# Mutational analysis of a minibinder against Variola virus glutaredoxin-2

## Sequences and binding site

Target, glutaredoxin-2 from Variola virus: MKNVLIIFGKPYCSICENVSEAVEELKSEYDILHVDILSFFLKDGDSSMLGDVKRGTLIGNFAAHLSNYIVSIFKYNPQTKQMAFVDINKSLDFTKTDKSLVNLEILKSEIEKANYGVWPPVTE

Starting minibinder, 64 residues: NSFTELEQLDIFEIGMDAFLDIFGDENGFSEEDKKLLKEIAREITKLNKKKVRKGEKLTYIKFN

Predicted starting complex, target first:
């Protein structure tokens, strides 16, 4: 049973598209799940359906923060049901264009190294 | 593709929890707000599972 790569992206994002294309090169080794975060919360998460102005305000604030968001990859083990965060930053070269933006060899190495249940430290 | 749409939604739900923790921390969301975002995501996913059981297609997820 293959491990799963989950790609959290957004529409109209060229970096998301290049990362998604690079990850599709790995589909012989991983199953790949692409997610559109914005459609999930805004199309299926209508605040009137959830019945709470507070929730709608929170979704709006969350969506506003997606303007600076690029893309995230997680590795999932279906046998243990654990997630690992993949640090893709090392695989990105912003001096390049198109698929050369993503170094697939580095990306593959970072996916293999990713530790289940370990998140990067976050500071303000 | 090793997973049904319902199984894909289970995987998605676990991943969304992890994503909301990391994204929320990076963007200064409180623990209360992260918890509420996760609750909202679970409620949306529950509705989407009902749609999938009825044979409806989801547009925000693509497997493979």
């Amino acid at each position: 049973m293959k491990n799963v790569l989950i790609i959290f992206g957004k529409p109209y994002c060229s970096i998301c598209e290049n990362v998604s294309e690079a990850v599709e090169e790995l589909k012989s080794e991983y199953d790949i799940l692409h997610v559109d975060i914005l459609s999930f919360f805004l199309k299926d998460g209508d605040s009137s359906m959830l019945g709470d102005v507070k929730r709608g305000t929170l979704i709006g604030n969350f969506a506003a923060h997606l303007s600076n968001y690029i893309v995230s990859i997680f590795k999932y083990n279906p046998q243990t049901k654990q997630m690992a965060f993949v640090d893709i930053n090392k695989s990105l070269d912003f001096t390049k264009t198109d698929k050369s933006l993503v170094n697939l060899e580095i990306l593959k190495s970072e996916i293999e190294k990713a530790n289940y249940g370990v998140w990067p430290p976050v500071t303000e | 593709n090793s997973f049904t749409e319902l199984e894909q939604l289970d995987i998605f739900e676990i991943g969304m929890d992890a994503f909301l923790d990391i994204f929320g921390d990076e963007n200064g969301f409180s623990e209360e707000d992260k918890k509420l975002l996760k609750e909202i995501a679970r409620e949306i996913t529950k509705l989407n599972k009902k749609k999938v059981r009825k044979g409806e297609k989801l547009t925000y997820i693509k497997f493979n």

The site was a broad, largely hydrophobic surface spanning the target's sheet and neighbouring helices. The binder's first helix lay across target Phe8, Phe62 and Phe74, and its second covered target Phe40, Phe41 and Leu58. A short C-terminal segment formed backbone hydrogen bonds with target Ile32, His34 and Asp36.

All structures and outcomes described here were predicted by computation, and none was measured. Each variant was made from, and compared with, the template, meaning the best design up to that point.

## Lys62→Gln

Variant Lys62→Gln was predicted to be slightly affinity-lowering. Both residues made the same backbone hydrogen bond with target His34, so the local contacts did not explain the decline, although neighbouring binder Ile61 lost its contact with target Leu33. The starting design remained the template.

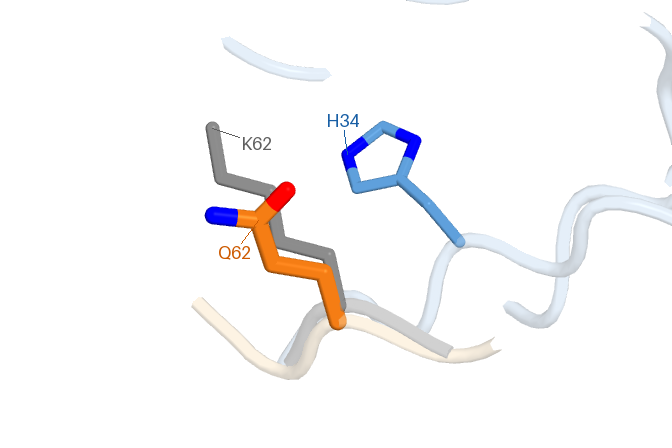
Lys62→Gln beside target His34, with the old side chain in gray, the new one in orange and the target in blue. Each close-up shows one of several predicted models, with close polar atoms joined by dashes; the text follows the consensus of the predictions, so the two can differ.

## Asn27→Gln and Phe63→Met

For the variant with Asn27→Gln and Phe63→Met, the interface was predicted to bind slightly better. In the first helix, the longer glutamine stayed against target His65 and added a hydrogen bond to it. On the strand, methionine took over the ring's contacts with target Val4, Asp31 and Leu33. Neither mutation could be credited alone, and both entered the template.

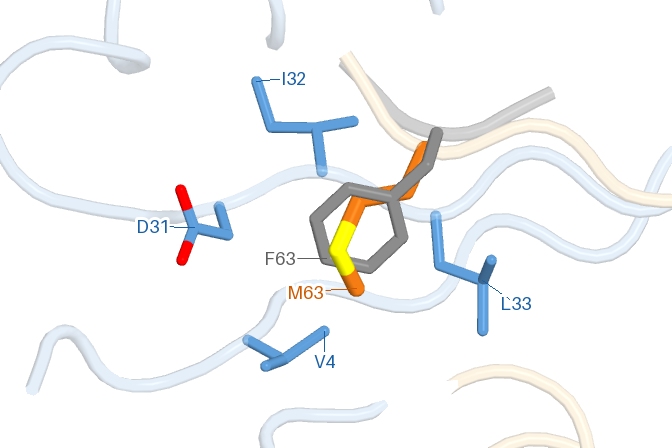
Phe63→Met with target Val4, Asp31, Ile32 and Leu33.

## Ser2→Lys and Asn64→Ile

Following Ser2→Lys and Asn64→Ile, the binder was expected to bind about as tightly as the template. Serine had only grazed the target, and lysine found no lasting partner. The terminal isoleucine gave up a hydrogen bond to target Glu24, but kept the backbone bond to target Ile32 and leaned on target His34. Neither mutation was retained.

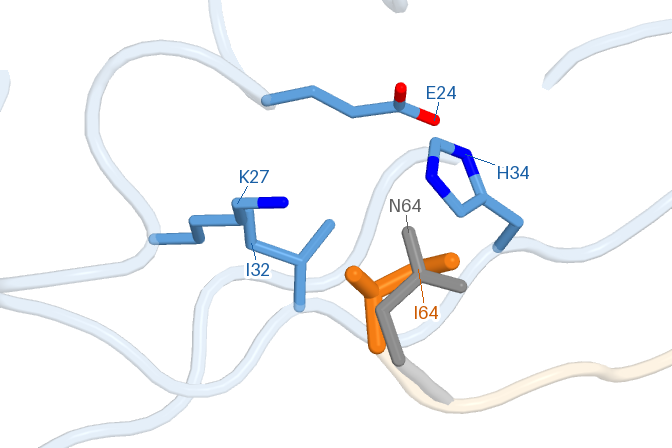
Asn64→Ile with target Glu24, Lys27, Ile32 and His34.

## Gly15→Leu and Leu37→Phe

According to the prediction, Gly15→Leu with Leu37→Phe made the binder far worse at holding the target. Leucine pressed against target Ile6, Phe8 and Phe74, where glycine had only skimmed the sheet. Phenylalanine added target Phe40 and Ile59 to the contacts at position 37, while binder Met16 lost target Phe40 and Phe41. The added bulk may have disturbed the seating of the helices, and the pair was discarded.

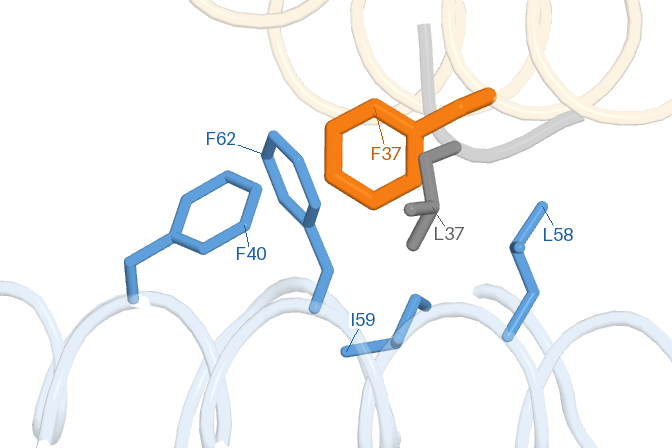
Leu37→Phe among target Phe40, Leu58, Ile59 and Phe62.

## Gly15→Ser and Tyr60→Ile

With Gly15→Ser and Tyr60→Ile swapped in, the design ended up a weaker predicted binder. Serine rested on target Ile6, Phe8 and Met83. In the loop before the strand, isoleucine kept target Phe40 but lost the tyrosine's contacts with target Ser39, Lys43 and Asp44. Crowding at position 15 or removal of the ring could have been responsible, and the template was unchanged.

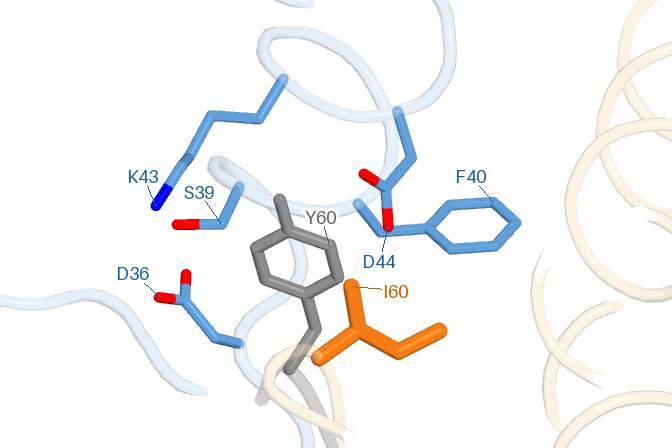
Tyr60→Ile with target Asp36, Ser39, Phe40, Lys43 and Asp44.

## Ser2→His and Ile44→Leu

The combination of Ser2→His and Ile44→Leu was computed to be affinity-preserving. Histidine settled against target Asp31. In the second helix, leucine held target Phe40, Phe41 and Asp44 while releasing target Gly45 and Met49, suggesting that either aliphatic shape could cover the two rings. The pair was not adopted.

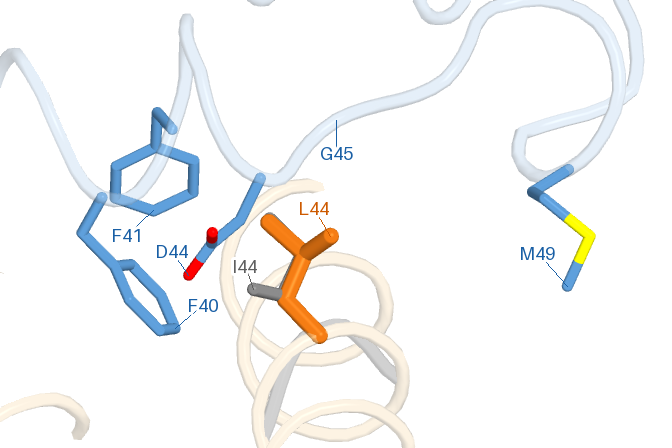
Ile44→Leu with target Phe40, Phe41, Asp44, Gly45 and Met49.

## Ile14→Ala and Lys62→Pro

For the variant with Ile14→Ala and Lys62→Pro, the modelled interface bound far worse. Alanine lost target Tyr76 and scarcely reached target Met83. Proline, which has no amide hydrogen to donate, lost the backbone bond to target His34. Broken strand pairing was a plausible cause, although the shortened helix side chain may have contributed. Both mutations were dropped.

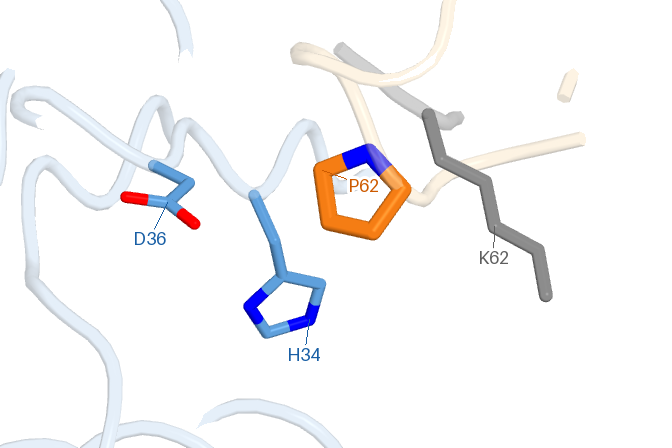
Lys62→Pro near target His34 and Asp36, with the old binder superimposed on the new pose.

## Asn64→His

After Asn64→His, the binder was predicted to hold the target about as tightly as before. Histidine reproduced the hydrogen bond to target Glu24 and the backbone bond to target Ile32. Its additional contact with target His34 brought no evident benefit, and asparagine stayed.

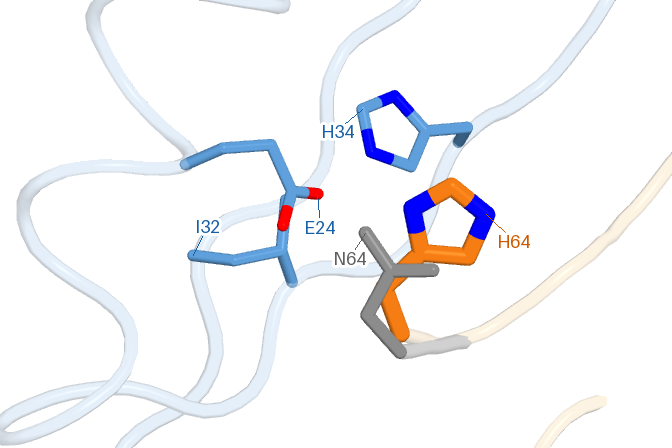
Asn64→His with target Glu24, Ile32 and His34.

## Ile14→Lys

According to the prediction, Ile14→Lys made the binder no better or worse at holding the target. Lysine lost target Met83 but still lay against target Tyr76, probably through the hydrocarbon portion of its side chain. This first-helix position thus appeared to tolerate a charge, though the template kept isoleucine.

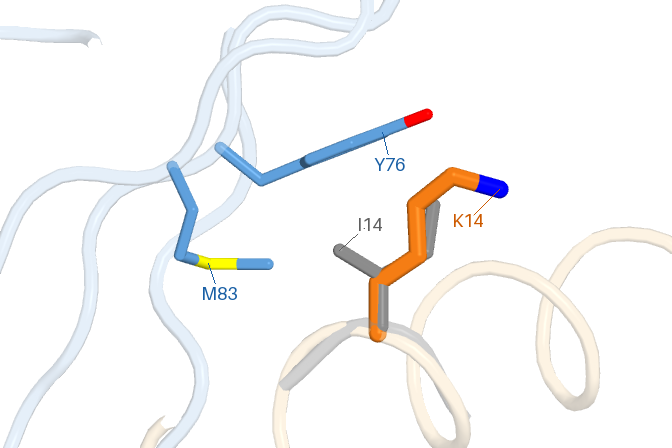
Ile14→Lys beside target Tyr76 and Met83.

## Thr45→Phe

Swapping in Thr45→Phe left predicted binding much like that of the template. The new ring on the second helix lay against target Phe40, which threonine had only brushed. Elsewhere, binder Phe19 lost target Phe62 and binder Leu20 lost target Phe41, possibly offsetting the gain. The mutation was not kept.

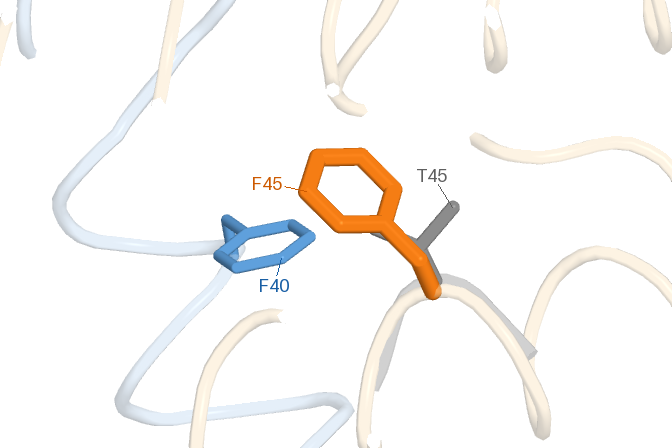
Thr45→Phe beside target Phe40.

## Asp17→Tyr

Variant Asp17→Tyr was predicted to be affinity-lowering. Neither residue at this first-helix position made a persistent contact with the target, so direct interactions offered no explanation. An indirect effect was possible, since binder Leu36 lost target Arg55 and binder Ile61 lost target Leu33. Aspartate was retained.

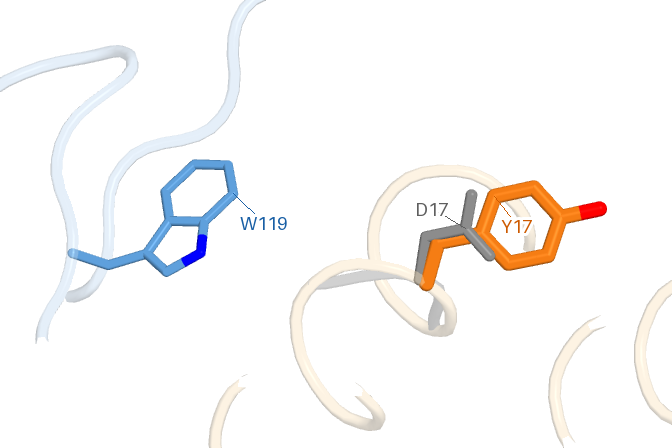
Asp17→Tyr shown with target Trp119.

## Tyr60→Phe

For the Tyr60→Phe variant, the interface was computed to bind better. Removing the hydroxyl preserved the backbone bond to target Asp36 and the contacts with target Ser39 and Phe40, while ending those with target Lys43 and Asp44. The ring probably supplied the useful packing, whereas the hydroxyl may have been partly shielded from water without a compensating hydrogen bond. This variant became the template.

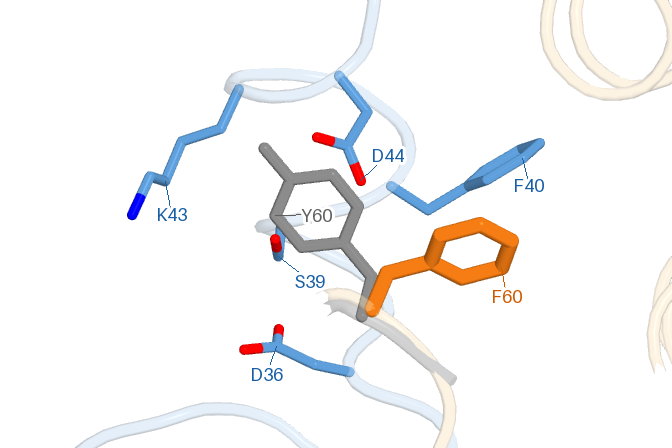
Tyr60→Phe with target Asp36, Ser39, Phe40, Lys43 and Asp44.

## Asp33→Glu and Met63→Phe

Following Asp33→Glu and Met63→Phe, the binder was expected to bind slightly less tightly. Glutamate in the second helix touched target Leu58, as aspartate had. The restored phenylalanine kept target Asp31 and Leu33 but lost target Val4. The small decline could not be assigned to either mutation, and neither was carried forward.

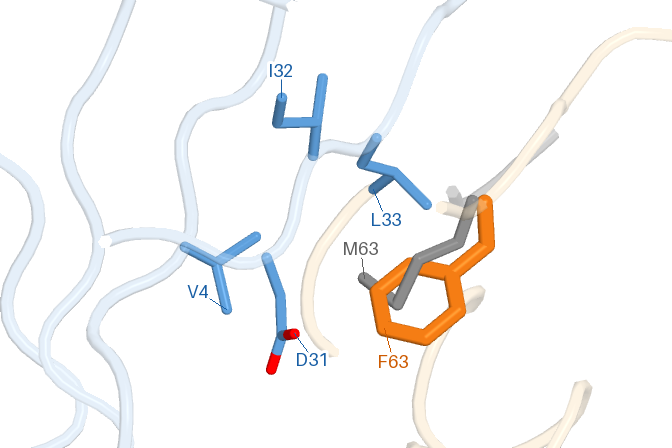
Met63→Phe with target Val4, Asp31, Ile32 and Leu33.

## Glu43→Asp and Phe60→Lys

In the prediction, Glu43→Asp with Phe60→Lys made the binder far worse at holding the target. The shorter aspartate maintained the salt bridge to target Arg55 but lost target Met49. Lysine still touched target Ser39 and Phe40, and gained a salt bridge to target Asp44. That charge pair may have been a poor substitute for aromatic packing, although the two mutations were not tested separately. The template stood.

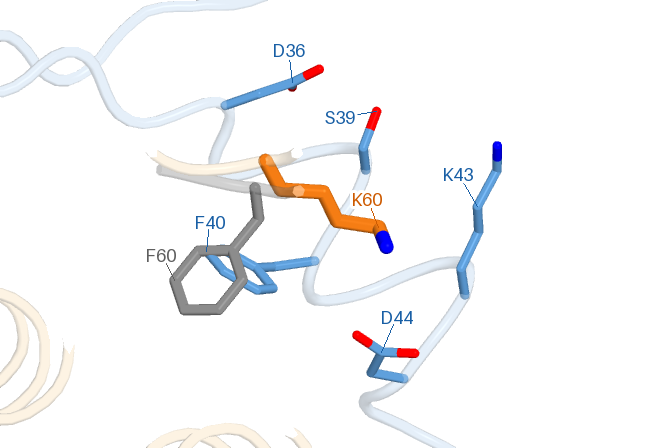
Phe60→Lys with target Asp36, Ser39, Phe40, Lys43 and Asp44.

## Ile22→Val and Met63→Phe

With Ile22→Val and Met63→Phe in place, the design was modelled as binding much like the template. Valine, though smaller, still reached target Phe74, Phe85 and Trp119 from the first helix. Phenylalanine exchanged target Val4 for target Ile32, and the outcome suggested that any preference for methionine here was modest. The pair was not retained.

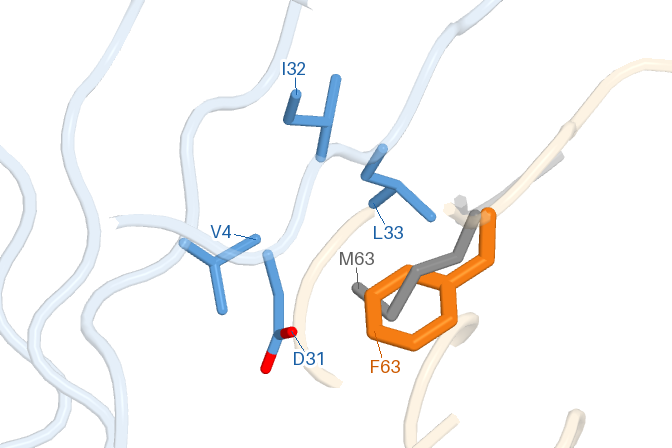
Met63→Phe beside target Val4, Asp31, Ile32 and Leu33.

## Lys35→Glu and Ile61→Met

The variant carrying Lys35→Glu and Ile61→Met was predicted to be slightly affinity-enhancing. Position 35 in the second helix had no stable target partner before or after, and methionine on the strand met target Leu33 and Val35, as isoleucine had. The contacts therefore left the gain unexplained; altered charge and a more adaptable side chain were both possible causes. Both mutations joined the template.

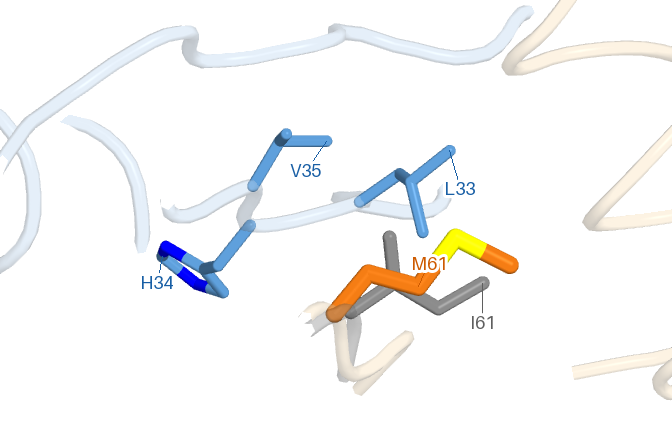
Ile61→Met with target Leu33, His34 and Val35.

## Phe23→Val and Ala41→Val

For the variant with Phe23→Val and Ala41→Val, the interface was predicted to bind worse. Valine at position 23 kept target Phe62 and Tyr69 but no longer reached target His65 and Leu66. Valine at position 41 met target Phe40 and Phe41, as alanine had, while binder Met16 and Leu20 each lost one of those rings. Lost aromatic coverage, crowding or both may have contributed, and the pair was discarded.

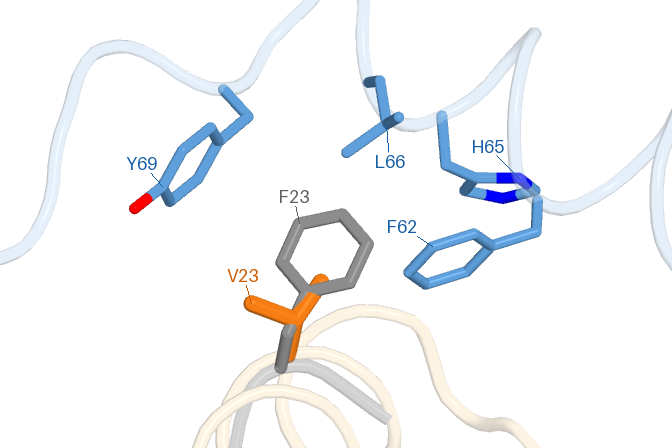
Phe23→Val with target Phe62, His65, Leu66 and Tyr69.

## The final design and the preferences of the site

The best design carried Asn27→Gln, Lys35→Glu, Tyr60→Phe, Ile61→Met and Phe63→Met. It was predicted to bind far better than the starting design, with a confidently modelled interface.

Final sequence: NSFTELEQLDIFEIGMDAFLDIFGDEQGFSEEDKELLKEIAREITKLNKKKVRKGEKLTFMKMN

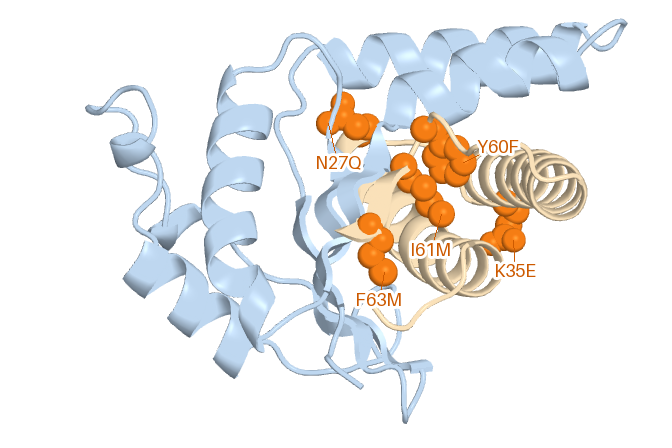
The final complex, with the target in pale blue, the binder in pale orange and side chains that differ from the start as orange spheres.

The predictions favoured two hydrophobic helical faces joined to a paired strand. Binder Phe12, Met16, Phe19 and Phe23 covered an aromatic patch that included target Phe8, Phe40, Phe62 and Tyr69. Binder Leu36, Leu37, Ile40 and Ile44 covered the region around target Phe41 and Leu58, flanked by salt bridges from binder Glu43 to target Arg55 and from binder Lys51 to target Asp44. Many of these positions were never mutated, so their importance was inferred from contacts alone.

The clearest preference was for phenylalanine at binder position 60, against target Phe40. The predictions also favoured intact backbone bonds from binder positions 60, 62 and 64. Support for Gln27 beside target His65, for Glu35 and for methionines at 61 and 63 was weaker, coming from paired mutations. Binder positions 2, 14, 45 and 64 accepted quite different side chains, and 22 and 44 accepted similar aliphatic ones.

Tyrosine at binder position 17 was disfavoured on its own, as was, slightly, glutamine at 62. Paired mutations argued against enlarging binder Gly15, Leu37 or Ala41, removing the ring at 23 or 60, and placing proline in the strand. Across the series, the predictions favoured preserving the fit of the helices and strand over simply adding contacts.